The target was a GNAT family N-acetyltransferase from Pontibacter, possibly a single domain of the protein. Its binding site combined a hydrophobic patch, formed by helices and strands, with charged and polar residues nearby.

Target sequence: MEAVQTALETEELLLVPLTLEQMENFNENPEKITASLGVKDHTLFNPQPLYNLNSNFILPRLRKASSTDQAYNTRWLAISKDLNRVVADFLIKKGPDEEGEIEIGYGVYPKYERKGWMTKVVAGFLQWAQDQPRITTVMAETAKENISSIKVLQKNGFILSRETEKFFYWRKKVD

Starting design, a 70-residue minibinder: MTTEERARKAIGEYLTKDYMELMKEAGSTDVEAVVEALMEVAELAMKRIDLQTVHRIQYLIEQLEEEAKQ

The predicted pose of the binder on its target:
């Protein structure tokens, strides 16, 4: 694994924003990504909705991004050092805006649920975000029924800031 | 209960041991209808880039389709 690519290393995790070259290969040649990261084969989970997210949302934004903006416009993988496997992914869905706010989306892979990984991944991402002068606040949205995601955010010190009929909106200052 | 409401309940209970019991209560031996409802929720979740919900739904669809082939 290339040390330059890892944006944050914790005791248990490597958090890795994928490069444009890796994202260009994600849908059709995922083995090139696992090889370049040095993780076990067939760890990447890419069902059709995520395949479409790569093509229709991530790649168009990433191709236009400057070199300093790539981490804000790509898919991130969370790698367990002990398992040598990808356990989760996430991305910055919006921002940073002029006030330094970003919004994240995230998901633990199903076989790694209920083992605390997503809590640790969000904690690690917040450590990275604290070091970014462009970021002041991390935001997230949860469906009210998604109890596990609510708990992940609460454990990471997010504060409920707004709600609608179906959704909670969360904020964490990192500046 | 609307299709969206049923699918949201199934996602929230995805990892409970009682999911198959909820399918029985809905009278659903019609796996295709359940899969279609789950796919609709996955599309809504993806519009919000809710990766957790999408991961759960796709895994559940794979399990249901695998069981239906038996």
């Amino acid at each position: 694994m290339e040390a330059v690519q890892t944006a944050l290393e914790t005791e248990e995790l490597l958090l890795v924003p994928l490069t444009l070259e890796q994202m260009e290969n994600f849908n059709e040649n995922p083995e090139k990504i696992t090889a370049s990261l040095g993780v076990k084969d067939h760890t990447l989970f890419n069902p059709q909705p995520l395949y479409n997210l790569n093509s229709n949302f991530i790649l168009p934004r990433l191709r236009k991004a400057s070199s300093t903006d790539q981490a804000y416009n790509t898919r991130w993988l969370a790698i367990s050092k002990d398992l040598n496997r990808v356990v989760a992914d996430f991305l910055i869905k919006k921002g940073p805006d002029e006030e330094g706010e970003i919004e994240i989306g995230y998901g633990v892979y199903p076989k790694y649920e209920r083992k605390g990984w997503m809590t640790k991944v969000v904690a690690g991402f917040l450590q990275w975000a604290q070091d970014q002068p462009r970021i002041t606040t991390v935001m997230a949205e949860t469906a009210k029924e998604n109890i596990s995601s609510i708990k992940v955010l609460q454990k990471n010190g997010f504060i409920l800031s707004r709600e609608t009929e179906k959704f909670f909106y969360w904020r964490k200052k990192v500046d | 209960m609307t299709t969206e409401e049923r699918a949201r309940k199934a996602i929230g209970e995805y990892l409970t041991k009682d999911y198959m019991e909820l399918m029985k209560e809905a009278g659903s031996t019609d796996v295709e209808a359940v899969v279609e409802a789950l796919m609709e929720v996955a599309e809504l979740a993806m519009k919000r880039i809710d990766l957790q919900t999408v991961h759960r739904i796709q895994y559940l669809i794979e399990q249901l389709e695998e069981e239906a082939k038996q």

All structures and outcomes described here were computed, and none was measured.

## Candidate 1: Leu51→Asp

The Leu51→Asp variant was predicted to be a far weaker binder than the starting design. In the binder's fourth helix, Leu51 had nestled against target Asp89, Phe90, Gly105 and Tyr106. Aspartate yielded no reliable bound structure, plausibly because it replaced a greasy side chain with a negative charge near the target's Asp89.

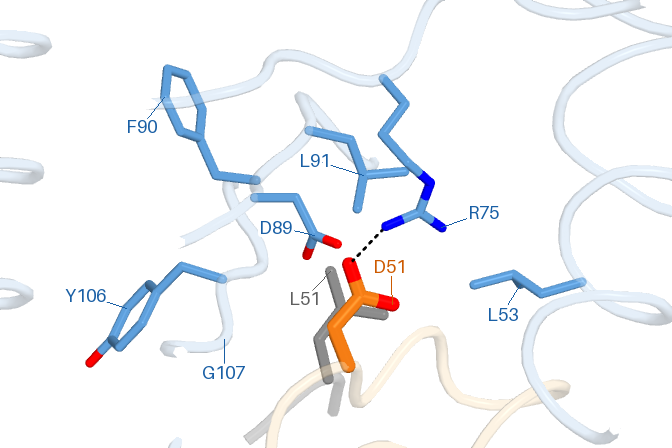
Leu51→Asp near target Asp89, Phe90 and Tyr106, with the old side chain gray, the new one orange and target residues blue. These views use one predicted model apiece and draw its polar contacts as dashes; the text follows the consensus of the predictions, so the two can differ.

## Candidate 2: Leu51→Gly

Leu51→Gly was predicted to reduce affinity sharply, again leaving the binder's placement uncertain. Glycine added no charge, so losing leucine's bulk, or loosening the helix, was probably damaging enough.

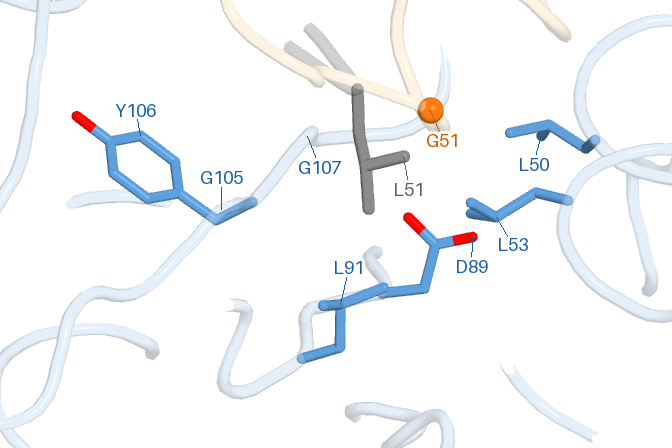
Leu51→Gly, laid onto the earlier pose, near target Asp89, Gly105 and Tyr106.

## Candidate 3: Met46→Ala

Modelling suggested that Met46→Ala enhanced recognition of the target. In helix 3, methionine had touched target Pro49, Leu50 and Leu53, whereas alanine reached only Pro49. However, binder Ala42 now met Pro49 too, and binder Glu43 hydrogen-bonded to target Asn52. The smaller residue may have let the helix settle closer. This became the best design so far.

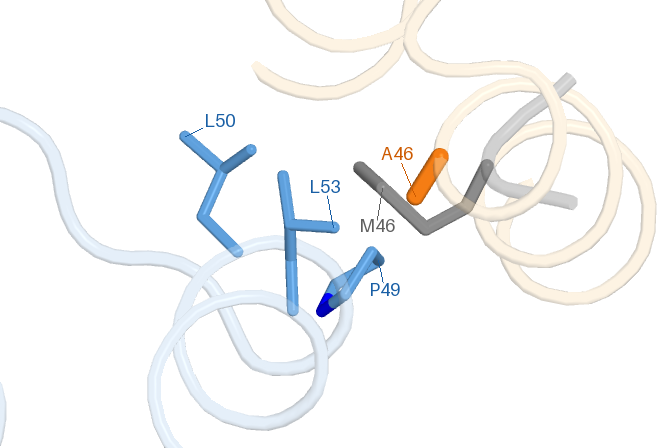
Met46→Ala near target Pro49, Leu50 and Leu53.

## Candidate 4: Leu51→Gln

For predicted binding, Leu51→Gln was detrimental, and the swap was dropped. No dependable complex emerged to replace leucine's contacts. Glutamine is roughly leucine's size but polar, suggesting that bulk alone was insufficient.

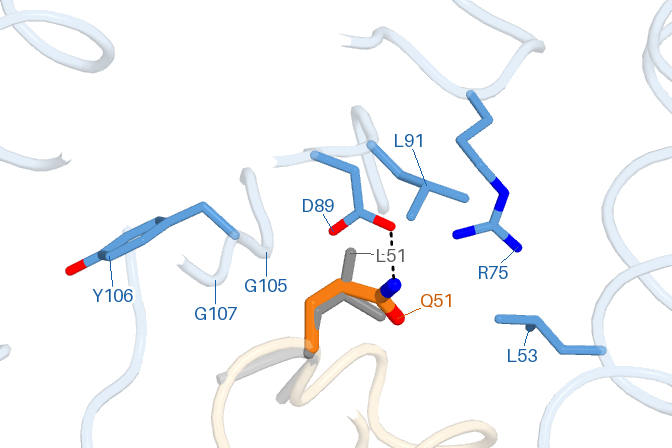
Leu51→Gln near target Asp89, Gly105 and Tyr106.

## Candidate 5: Tyr14→Trp and Tyr59→Asn

With Tyr14→Trp and Tyr59→Asn, the candidate performed better in the predictions than the best design so far. In helix 2, Tyr14 had made no consistent contact, but tryptophan lay against target Ala143, Lys166 and Phe167, with a backbone hydrogen bond to Glu145. In helix 4, Asn59 kept tyrosine's contact with target Pro110. The broad indole ring offered a plausible explanation, though neither swap was tested alone. Both were carried forward.

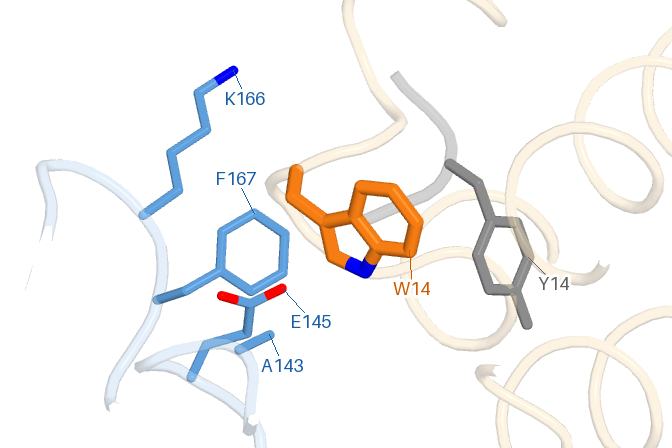
Tyr14→Trp, with the old binder laid onto the new pose, near target Ala143, Glu145, Lys166 and Phe167.

## Candidate 6: Gly12→Tyr and Arg48→Tyr

The Gly12→Tyr and Arg48→Tyr variant was a much weaker predicted binder than the best design so far. Arg48, in helix 3, had formed a salt bridge with target Glu141, a backbone hydrogen bond with Lys93 and a contact with Phe167; tyrosine merely grazed Lys93. Loop position 12 went from brushing target Glu145 to brushing Phe167, while binder Trp14 lost Lys166 and Phe167. Either swap could have been responsible.

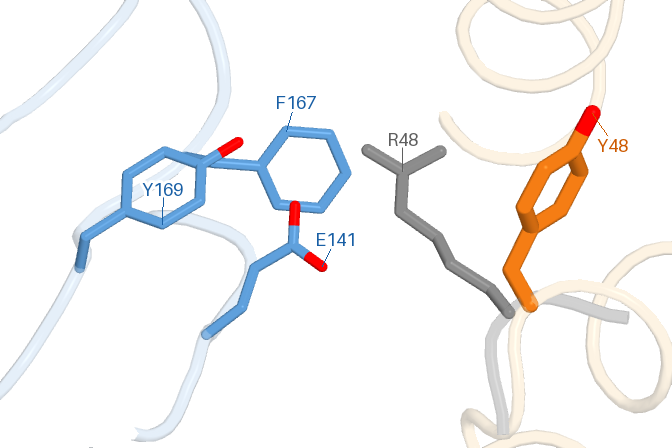
Arg48→Tyr near target Glu141, Phe167 and Tyr169.

## Candidate 7: Leu51→Met

Leu51→Met was predicted to lower affinity relative to the best design so far. Methionine retained target Asp89 and Tyr106 and reached Arg75, but lost Phe90 and Gly105. Being hydrophobic was apparently not enough without leucine's compact, branched shape.

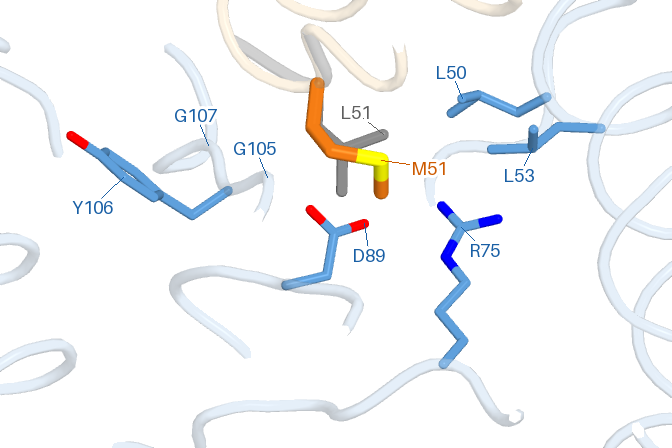
Leu51→Met near target Arg75, Asp89 and Tyr106.

## Candidate 8: Asp18→Ala

The calculations suggested that Asp18→Ala improved recognition, and it joined the best design so far. Neither residue at this helix 2 position engaged the target consistently. Elsewhere, binder Gln52 gained a hydrogen bond to target Asn146, and binder Gln58 lost touch with target Phe45. These contacts did not clearly explain the gain, though alanine may have steadied the helix.

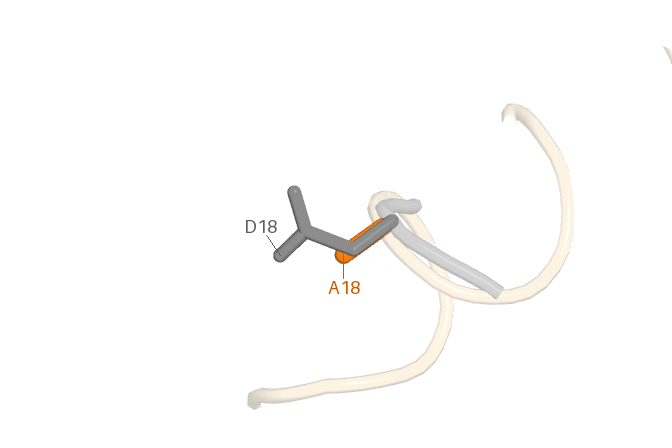
Asp18→Ala, with no target residue near enough to draw.

## Candidate 9: Glu36→Lys and Glu65→Arg

Together, Glu36→Lys and Glu65→Arg were neutral for predicted binding and were not kept. These positions, in helices 3 and 4, lay off the interface before and after, which probably explained the tolerance of two charge reversals. Binder Ala46 lost its contact with target Pro49 at no evident cost.

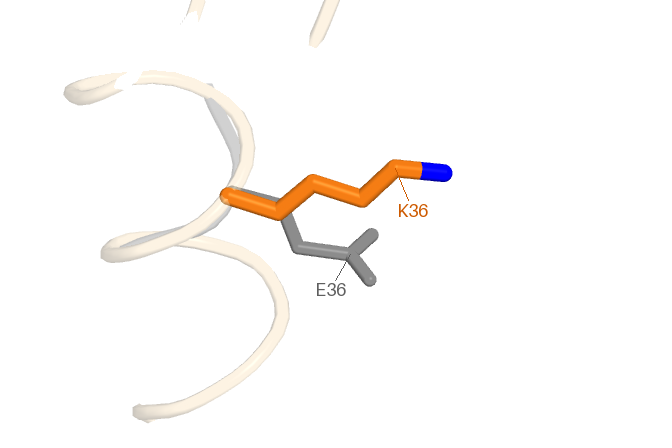
Glu36→Lys, with no target residue within drawing range.

## Candidate 10: Trp14→Phe and Arg56→Gln

The candidate carrying Trp14→Phe and Arg56→Gln performed far worse in the modelling than the best design so far. The smaller ring touched only target Glu145, giving up Ala143, Lys166 and Phe167. In helix 4, uncharged glutamine lost arginine's salt bridge to target Glu113 and only skimmed that residue and Ser148. Both losses plausibly mattered, but their shares could not be separated.

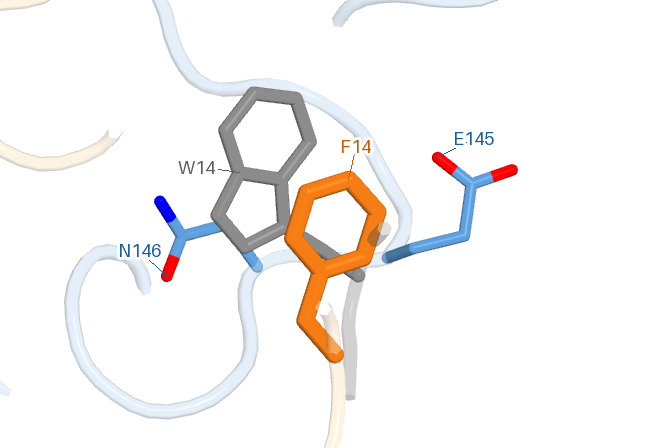
Trp14→Phe, with the old binder laid onto the new pose, near target Glu145 and Asn146.

## Candidate 11: His55→Lys

The His55→Lys variant was expected to bind much more weakly than the best design so far. In helix 4, histidine had hydrogen-bonded to target Asp89 while resting against Gly107, Tyr109 and Pro110. Lysine kept those neighbours, added Phe45 and formed a salt bridge with Asp89, but brought its charge close to target Arg75. Binder Leu51 also lost its backbone hydrogen bond to target Tyr106. Repulsion and a shifted fit may have outweighed the new bridge.

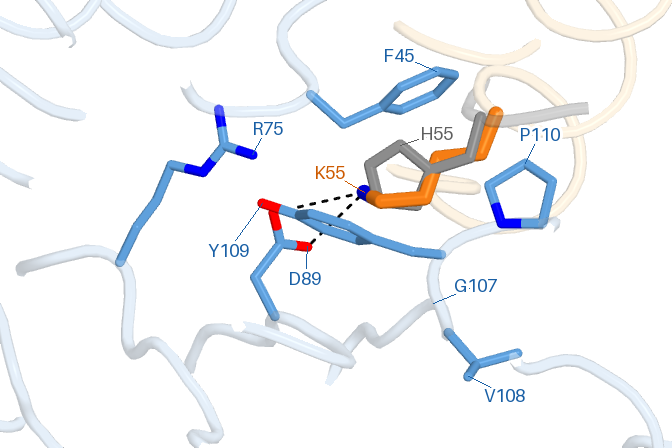
His55→Lys near target Arg75, Asp89, Tyr109 and Pro110.

## Candidate 12: Glu13→Asp

Glu13→Asp was predicted to preserve affinity, and it was not adopted. Both acids at this helix 2 position touched target Glu145 and made a backbone hydrogen bond with it, despite the like charges. Side-chain length seemed to matter little.

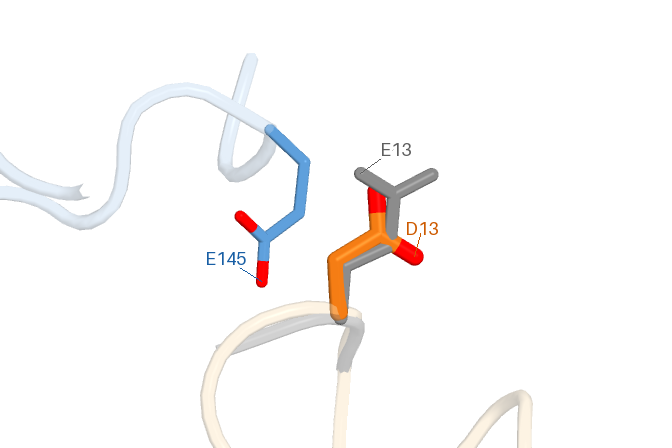
Glu13→Asp near target Glu145.

## Candidate 13: Arg48→Ile and Val54→Ile

Modelling suggested that Arg48→Ile with Val54→Ile severely hindered recognition. Ile48 made only glancing contact with target Lys93, losing Glu141 and Phe167, and binder Glu13 came away from target Glu145. In helix 4, Ile54 added target Pro49 to valine's contact with Leu50. Binder Arg8 took up a salt bridge with Glu141, without rescuing the design. As in candidate 6, suspicion fell on losing Arg48, although the second swap prevented a firm conclusion.

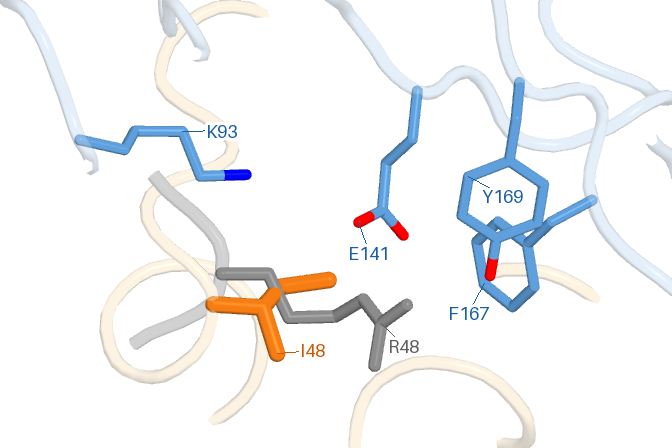
Arg48→Ile near target Lys93, Glu141 and Phe167.

## Candidate 14: Glu13→Ser and Arg56→His

For computed binding, Glu13→Ser with Arg56→His was unfavorable. Serine removed the like-charge pairing with target Glu145 and added a hydrogen bond to it. Histidine touched target Pro110 and Glu113, but offered Glu113 a hydrogen bond in place of a salt bridge. That trade may have been costly, as may binder Leu51's lost backbone bond to target Tyr106.

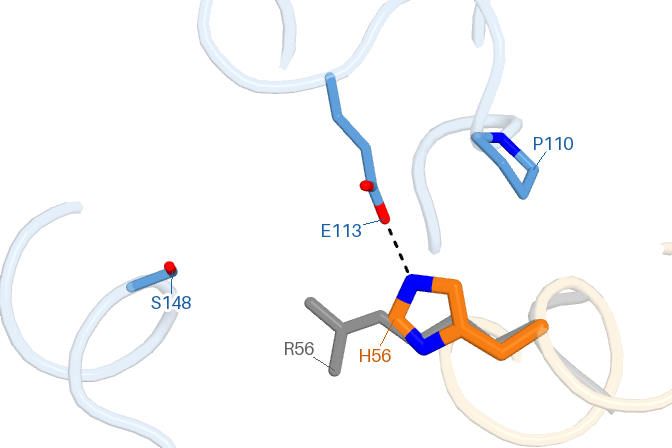
Arg56→His near target Pro110, Glu113 and Ser148.

## Candidate 15: Glu13→Lys and Glu43→Arg

With Glu13→Lys and Glu43→Arg, the candidate was predicted to perform worse than the best design so far. Lysine stayed against target Glu145 but formed no salt bridge. In helix 3, Arg43 kept target Pro49 but lost glutamate's hydrogen bond to Asn52. Binder Leu51 and Gln52 also lost hydrogen bonds to target Tyr106 and Asn146, respectively. These losses apparently outweighed any relief from repulsion.

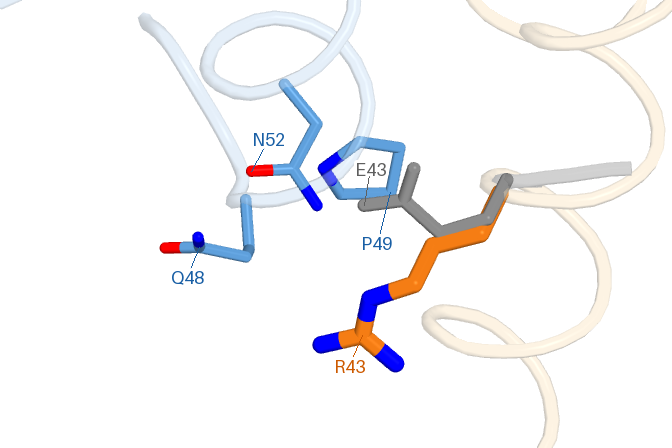
Glu43→Arg near target Gln48, Pro49 and Asn52.

## Candidate 16: Gln63→Glu

The Gln63→Glu variant was predicted to bind about as well as the best design so far, which stayed unchanged. Neither side chain at this helix 4 position had a lasting partner on the target, so the added charge probably had little to act on.

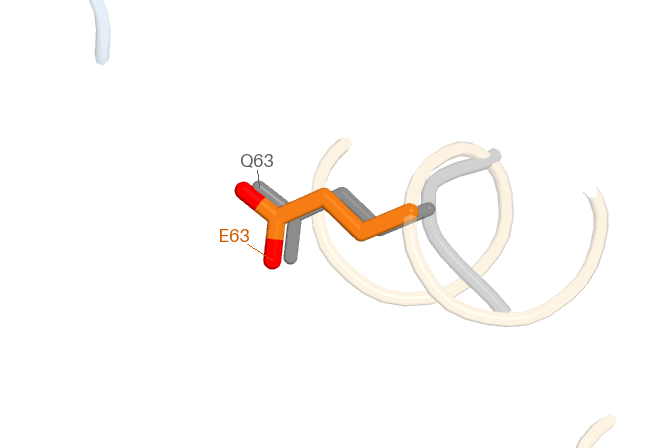
Gln63→Glu, with no target residue close enough to show.

## Candidate 17: Leu51→Tyr

Leu51→Tyr was predicted to reduce affinity greatly. Tyrosine kept leucine's contacts with target Asp89, Phe90 and Tyr106, including the backbone bond, and added Leu50, Leu53 and Leu91. Yet binder Glu43 lost packing against target Asn52, and binder Gln52 lost its bond to target Asn146. The large ring may have disturbed the wider fit despite touching more residues.

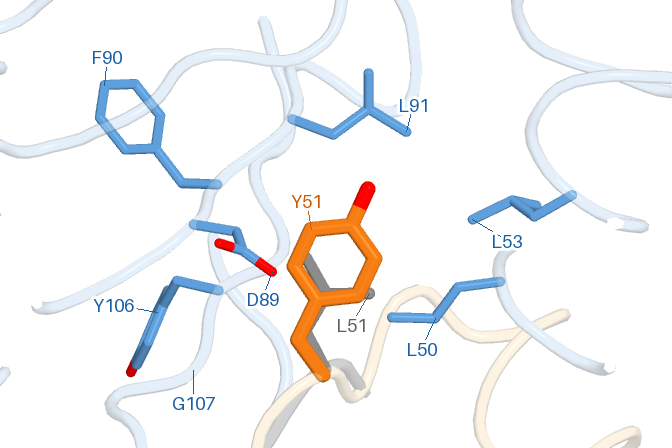
Leu51→Tyr near target Leu50, Leu53, Asp89, Leu91 and Tyr106.

## What this target wants

The best design overall was candidate 8, combining Tyr14→Trp, Asp18→Ala, Met46→Ala and Tyr59→Asn. It was predicted to bind far better than the starting design, with a confidently modelled interface.

Final sequence: MTTEERARKAIGEWLTKAYMELMKEAGSTDVEAVVEALMEVAELAAKRIDLQTVHRIQNLIEQLEEEAKQ

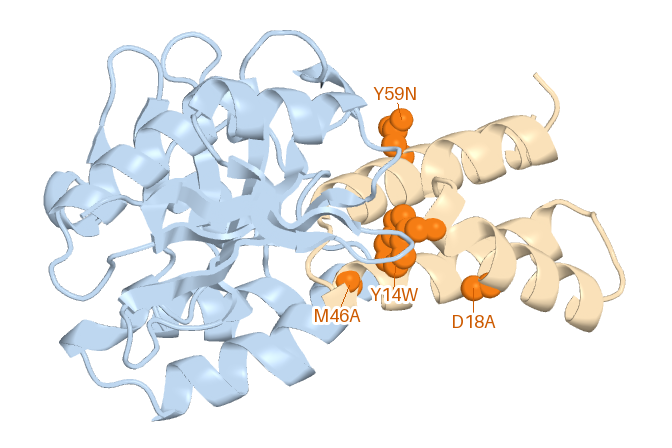
The final complex, with the target pale blue, the binder pale orange and side chains that differ from the start as orange spheres.

The predictions favored a core built on binder helix 4. Leu51 beat every smaller, polar, flexible or aromatic replacement tried, and His55 suited the space beside target Asp89 and Arg75 far better than lysine. Binder Ile49 covered target Leu53, Phe57 and Leu91, and binder Gln52 paired with the backbone of target Tyr106, though neither was varied.

Around this core, the predictions favored small alanines at binder positions 46 and 18. On evidence from paired swaps, they also favored Trp14 against target Phe167, Arg48 and Arg56 opposite target Glu141 and Glu113, and Glu43 beside target Asn52. Binder positions 36, 63 and 65 tolerated changes of charge. The changes to avoid were replacing Leu51, putting a positive charge near target Arg75, and giving up either arginine's salt bridge, even in a design that gained contacts elsewhere.